Engineer: A tryptophan on a target helix sits amid several side chains of our 77-residue minibinder. The target is a bacterial D,D-heptose 1,7-bisphosphate phosphatase.

Target sequence: MTSQRPALFLDRDGVINVDKGYVSQVADFEWIEGAAKTIAAFKARGWFVFVVTNQSGIARDYYSEHDMHTLHEWMQERLAEQGAAIDRIYYCPYHDEGENPRYRRDSFDRKPKPGMLLKAMADFPVKRESSFLIGDKQTDIDAAKAAGVAGFLFNGGDLFQFAEWTLAGFEEGNRG

Starting binder: NFNPSQKKLSKEEIDKFLRVLKELVASGKSGAEILAELKRRFPDPAFLMNIFPQLPRESRTTLFDAREAYKAALAAQ

Predicted structure:
């Protein structure tokens, strides 16, 4: 077994980009203040950084998996320019009420279920107890809890300030 | 494992914290001294984590800057 490393799990909409509902195009993608700086800082500490995102717009036929991958490739290129490349993006294109029958199912990967977090921890040597998730919705926190990962609710503003404050408190609490 | 519950704080709790913060800033304490005193008055790390996102933006920046000063002071020891 390789050495385990802590992971930061991030939601995309409302955490990395402003949540405008079903963001699928670069033209609609607006960065949350501090997003790239946060990713860069955690990567510099030797943390894994993952995205875990529900993408039910695919199940609703609002955009394709190709559209989403194109957006994510652009996002990763912009992040990589700042030393902030995400280690892996996990997404769930499914929804049990989706209009597209190819994607109509009740998937274990859809938050608040923990499937995407569990996949990341199976794919990478993650130190679960030293890891946490930042999300903007209760479903994110519930997914983290179900995966045995601490979850913290972001309410807007500067993500870097929030993430650094959260990290400091989390590490202090873990030390006792 | 440290996994604190997130709790919506009452207006009274938030206002009390903001008064303490205002007092400490007005006293002329350095950022490091402000954070040290906040940790003494509010010793539960879960409370400080929980209140942060519930503060006005300006107060969040004040606290972040105080934390950075505190970390810098520790590194210099």
């Amino acid at each position: 077994m390789t050495s385990q490393r802590p992971a930061l799990f991030l939601d995309r909409d409302g955490v990395i980009n402003v949540d405008k509902g079903y963001v699928s195009q670069v033209a609609d993608f607006e960065w949350i203040e501090g997003a790239a700086k946060t990713i860069a800082a955690f990567k510099a500490r030797g943390w894994f950084v993952f995205v875990v995102t529900n993408q039910s717009g695919i199940a609703r036929d609002y955009y394709s998996e190709h559209d989403m991958h194109t957006l994510h490739e652009w996002m990763q290129e912009r992040l990589a320019e700042q030393g902030a490349a995400i280690d892996r993006i996990y997404y769930c294109p499914y929804h049990d009420e989706g209009e597209n029958p190819r994607y109509r199912r009740d998937s274990f990967d859809r938050k608040p279920k923990p499937g995407m977090l569990l996949k990341a921890m199976a794919d990478f040597p993650v130190k679960r107890e030293s890891s946490f998730l930042i999300g903007d919705k209760q479903t994110d926190i519930d997914a983290a809890k179900a995966a045995g990962v601490a979850g913290f609710l972001f309410n807007g503003g500067d993500l870097f300030q929030f993430a650094e404050w959260t990290l400091a408190g989390f590490e202090e609490g873990n030390r006792g | 494992n440290f996994n604190p519950s997130q709790k919506k704080l009452s207006k009274e709790e938030i206002d009390k914290f903001l008064r303490v913060l205002k007092e400490l800033v007005a006293s002329g304490k350095s950022g490091a001294e402000i954070l040290a005193e906040l940790k003494r008055r509010f010793p539960d790390p879960a409370f400080l984590m929980n209140i942060f996102p519930q503060l006005p933006r300006e107060s969040r920046t004040t606290l972040f800057d105080a934390r950075e000063a505190y970390k810098a002071a520790l590194a210099a020891q």

Analyst: Every structure and outcome here is computed, with designs judged at the modelled interface, and nothing is measured. Each candidate is made from, and compared with, the best design so far, called the template.

Engineer: If we try F64A in the binder, what do you anticipate for binding?

Analyst: A large predicted decline. Phe64, on binder helix 4, lies against the target's Phe160, Gln161 and Glu164. With alanine, the binder has no reliable placement, probably because a methyl group cannot cover the surface that the ring does.

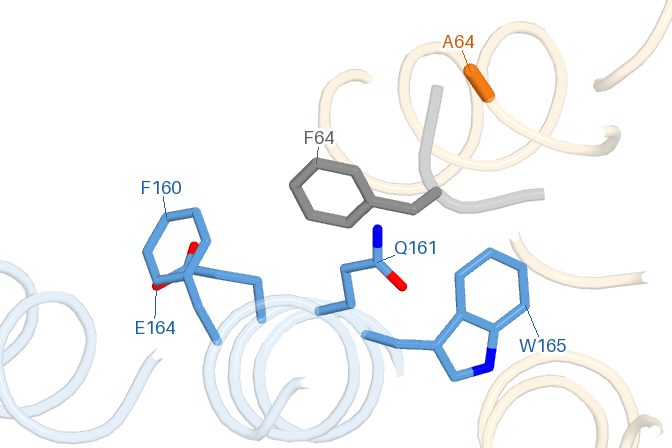
F64A laid onto the template's pose, with the old side chain gray, the new one orange, and target residues Phe160, Gln161, Glu164 and Trp165 blue. Throughout, dashed lines are the polar contacts of just the one model drawn; the text follows the consensus of the predictions, so the two can differ.

Engineer: How does P53V alter recognition of the target?

Analyst: Predicted recognition worsens. Both residues touch the target's Phe162 from helix 3. The candidate adds hydrogen bonds to target Asn155 and Gly156, but binder Leu35 loses contact with target Trp165. Proline's rigidity may help hold the helices in position.

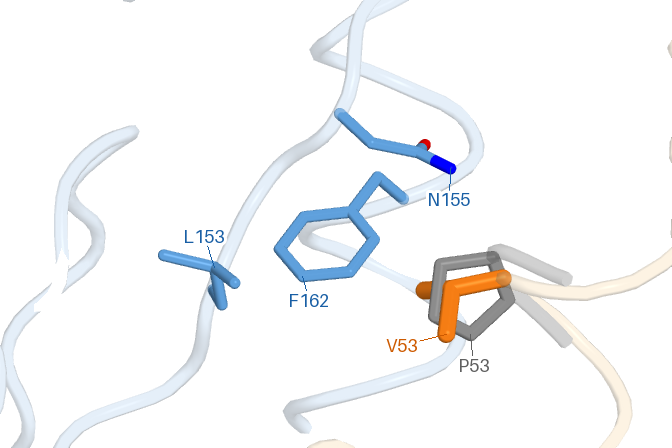
P53V beside target Leu153, Asn155 and Phe162.

Engineer: Does F64I sacrifice binding strength?

Analyst: Yes, predicted strength falls sharply. No dependable binding arrangement replaces the ring's contacts with target Phe160, Gln161 and Glu164. Isoleucine is hydrophobic too, so this patch seems to need phenylalanine's flat shape or reach as well.

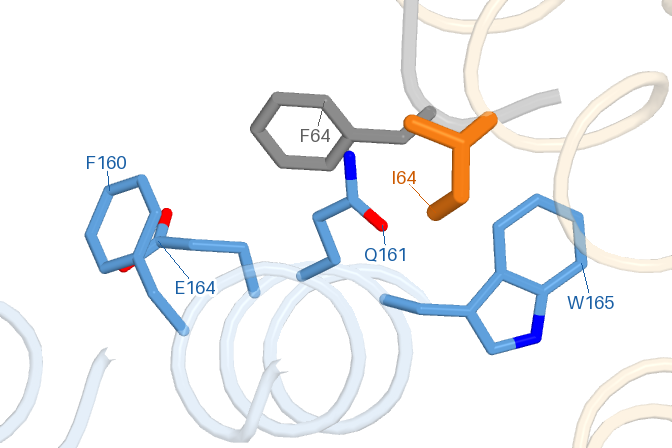
F64I with target Phe160, Gln161, Glu164 and Trp165.

Engineer: Does R67N disrupt association with the target?

Analyst: No, association is predicted to improve, and this candidate becomes the template. On helix 4, arginine touches target Trp165 and Ala168, while asparagine keeps only Trp165. Binder Lys71 gains a salt bridge to target Glu164, perhaps because a long, positively charged neighbour is gone.

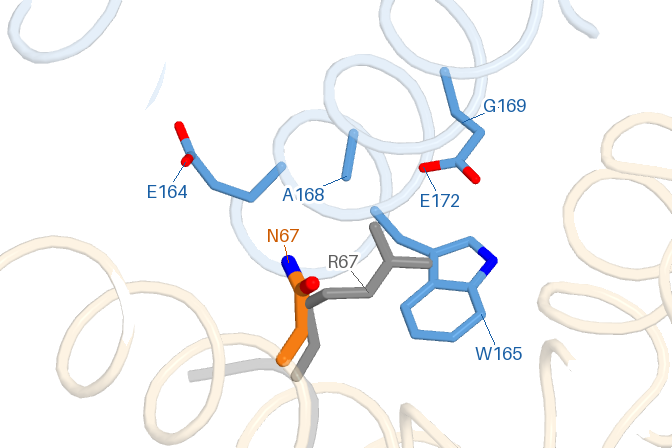
R67N near target Glu164, Trp165 and Ala168.

Engineer: How does L35F compare with the template in affinity?

Analyst: It is predicted to fall far short. Either side chain reaches target Trp165 from helix 2, but binder Lys71 now loses both its bridge to target Glu164 and its proximity to target Arg45. The bulkier ring may shift the surrounding interface.

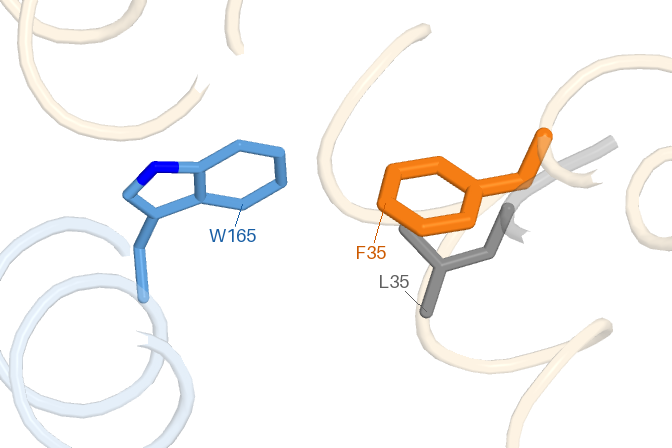
L35F beside target Trp165.

Engineer: What would you anticipate from F2Y?

Analyst: A steep decline in predicted binding. Phe2, in the binder's N-terminal loop, rests on target Phe170, Gly173 and Asn174, with a backbone hydrogen bond to Asn174. Tyrosine keeps no consistent target contact, suggesting that its added hydroxyl is hard to accommodate there.

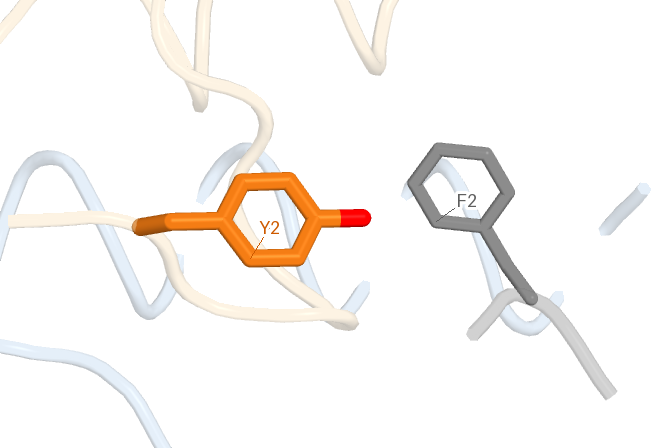
F2Y with the old binder laid onto the new pose and no target residue close enough to draw.

Engineer: How does N67V change recognition?

Analyst: Modelled recognition becomes much worse. Asparagine sits against target Trp165, whereas the valine candidate cannot be placed with confidence. Valine branches close to the backbone, unlike asparagine or arginine, which may suit this helical position poorly.

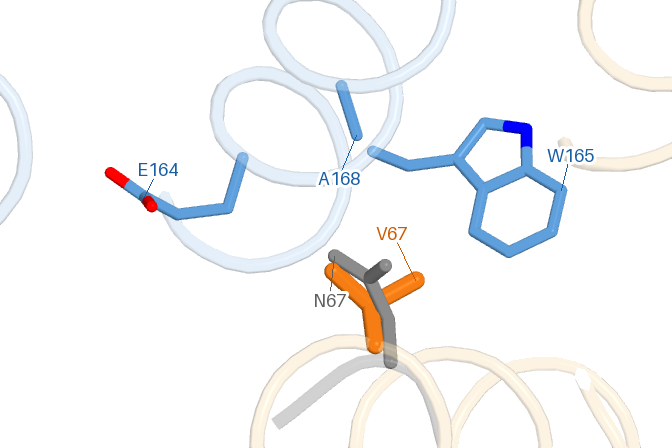
N67V with target Glu164, Trp165 and Ala168.

Engineer: Does M49T cost binding strength?

Analyst: Yes, predicted strength drops. From binder helix 3, Met49 spans target Phe152, Thr166, Gly169 and Phe170. Threonine reaches only Phe152. Binder Phe2 picks up contact with Gly169, but apparently cannot make up for the long, flexible side chain.

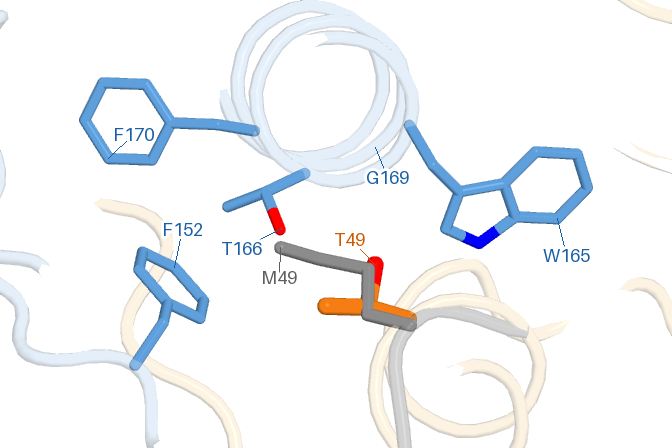
M49T among target Phe152, Thr166, Gly169 and Phe170.

Engineer: Does R60Q disrupt association?

Analyst: No, the predictions favor it, and it joins the template. Arginine on helix 4 only grazes target Gly157 and Gln161, and glutamine just brushes Gln161. Binder Arg57 now rests on Gly157, while binder Gln6 loses target Phe152. Removing a nearby positive charge may let Arg57 settle, though these contacts do not clearly explain the gain.

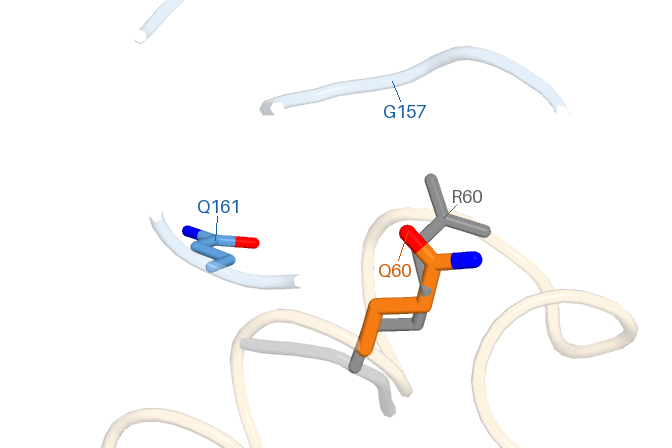
R60Q near target Gly157 and Gln161.

Engineer: How does F64Y compare with the template in affinity?

Analyst: It is predicted to match closely, so the template stays. Tyrosine keeps the ring contacts with target Phe160, Gln161 and Glu164, apparently with room for its hydroxyl. Elsewhere, binder Gln6 gains contact with target Ile141 and Phe152, and binder Pro45 loses target Glu172.

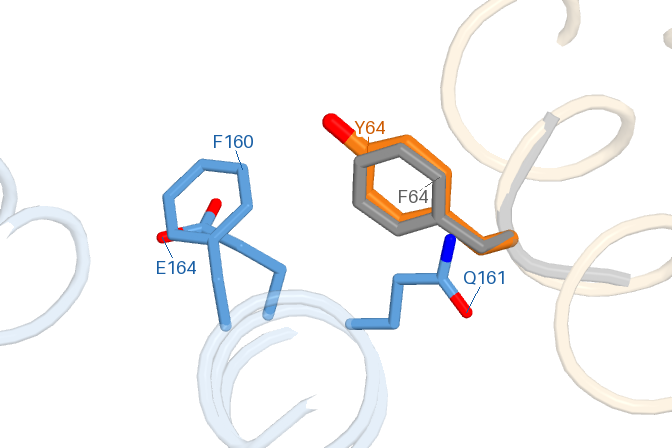
F64Y beside target Phe160, Gln161 and Glu164.

Engineer: If we try P45I, what outcome do you expect?

Analyst: An improvement in predicted binding, and the substitution is carried forward. Proline on helix 3 touches target Glu172 and Gly173, while isoleucine covers Gly169 and Glu172. Glycine leaves a helix surface open, so a larger hydrophobic group may fit closely against it. Binder Gln6 also gains contact with target Ile141 and Phe152.

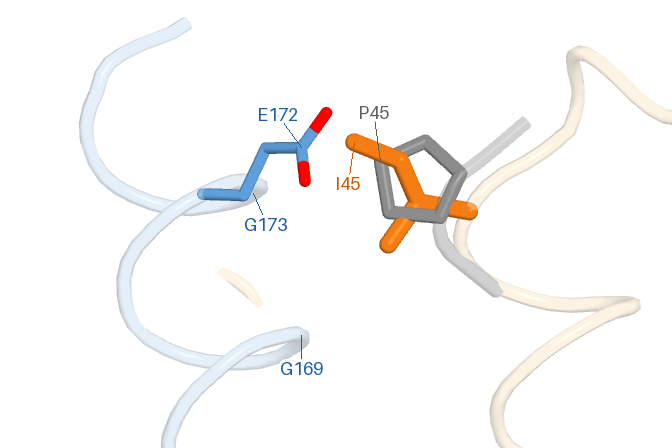
P45I beside target Gly169, Glu172 and Gly173.

Engineer: How does F2V alter recognition?

Analyst: Recognition is predicted to worsen. Valine keeps target Gly173 but loses Phe170 and Asn174, including the hydrogen bond. Binder Asn1 also leaves target Glu129, and binder Gln6 leaves target Phe152, suggesting that the ring steadies the whole loop.

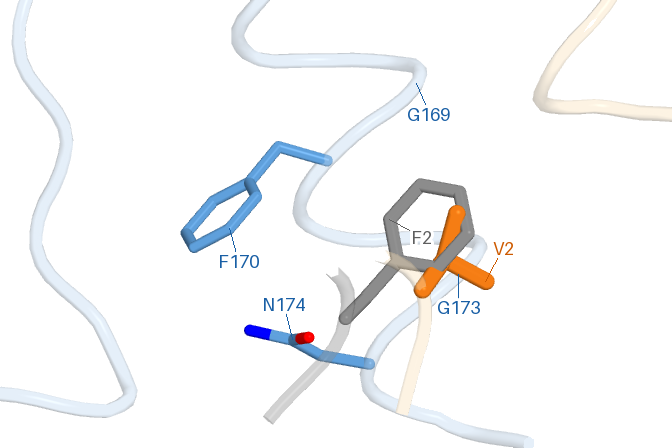
F2V with target Gly169, Phe170, Gly173 and Asn174.

Engineer: Does N1Q sacrifice binding strength?

Analyst: No, predicted strength is about the same, and the template keeps asparagine. At the binder's tip, both residues touch target Glu129. Glutamine adds a hydrogen bond to the backbone of target Gly148, which may be worth little at a chain end where water competes.

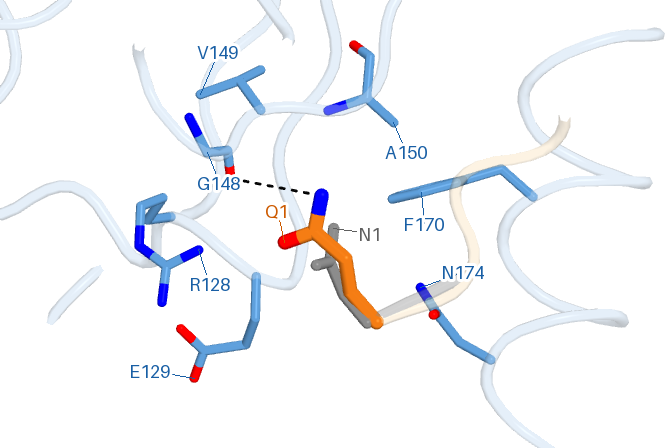
N1Q near target Glu129, Gly148 and Ala150.

Engineer: Does F64W disrupt association?

Analyst: Yes, severely, in the prediction. Tryptophan still meets target Phe160, Gln161 and Glu164, but binder Thr61 loses its hydrogen bond to Gln161, and binder Gln6 leaves target Ile141. Binder Glu68 also moves away from the like-charged Glu164. The double ring may be large enough to displace helix 4.

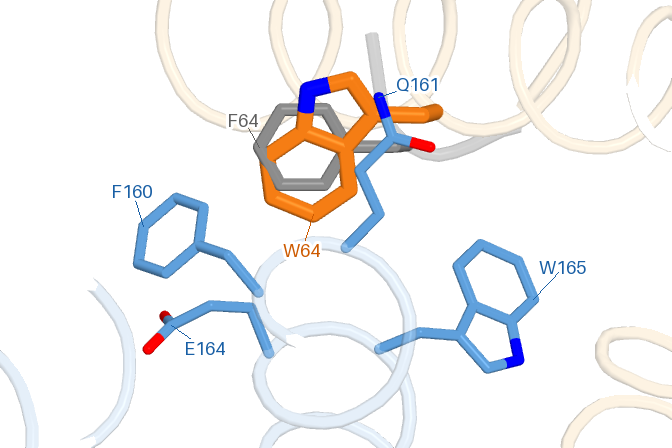
F64W beside target Phe160, Gln161, Glu164 and Trp165.

Engineer: How does the affinity of F52V compare with the template's?

Analyst: It is computed to be far lower. Phe52, on binder helix 3, nestles against target Gln161, Phe162 and Trp165. Valine retains only Trp165, probably leaving a gap among the aromatic rings. Binder Leu63 also loses Trp165, and binder Gln6 loses target Ile141.

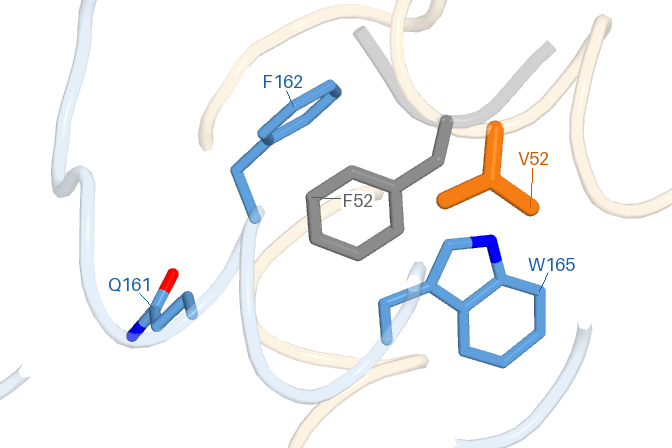
F52V beside target Gln161, Phe162 and Trp165.

Engineer: What do you anticipate from F52E?

Analyst: A large decline in predicted binding. The ring that meets target Gln161, Phe162 and Trp165 is gone, and no trustworthy complex emerges. Burying a negative charge in this largely aromatic patch is likely to be costly.

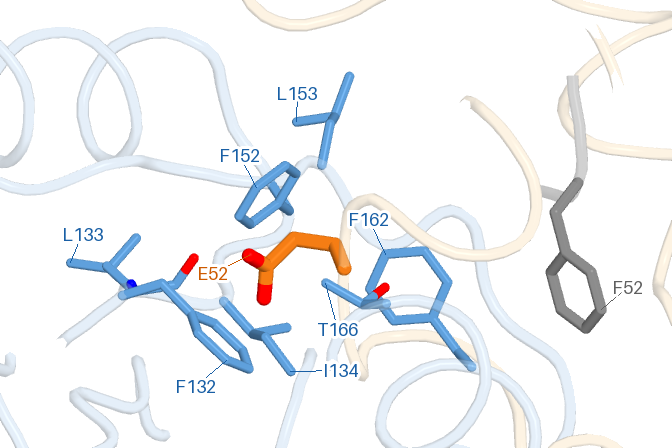
F52E laid onto the template's pose, with target residues including Phe152, Leu153, Phe162 and Thr166.

Engineer: Which design ranks best overall?

Analyst: The one carrying R67N, R60Q and P45I. It ranks far above the start in predicted binding, with a confidently modelled interface.

Its sequence: NFNPSQKKLSKEEIDKFLRVLKELVASGKSGAEILAELKRRFPDIAFLMNIFPQLPRESQTTLFDANEAYKAALAAQ

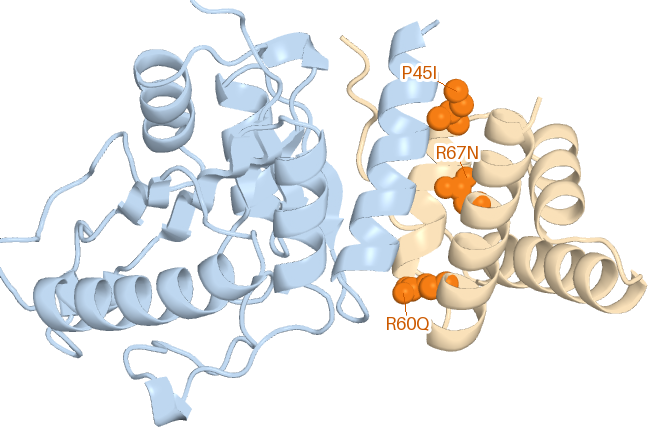
The whole final complex, with the target pale blue, the binder pale orange, and the side chains from P45I, R60Q and R67N as orange spheres.

Engineer: What does this target want from a binder?

Analyst: The predictions favor closely fitted hydrophobic cover along the target helix bearing Trp165. In the binder, that means phenylalanine at 52, phenylalanine or tyrosine at 64, methionine's reach at 49, and isoleucine at 45 against target Gly169. Binder Phe2 appears to anchor the loop, while Leu35 and Pro53 fare better than their replacements. On helix 4, the predictions prefer neutral amides to arginine, with glutamine at 60 and asparagine at 67. Position 1 accepts either amide.

They disfavor smaller side chains at binder positions 2, 49, 52 and 64, a negative charge at 52, and valine at 53 or 67. Extra bulk can fare just as poorly, as with tyrosine at 2, phenylalanine at 35 and tryptophan at 64.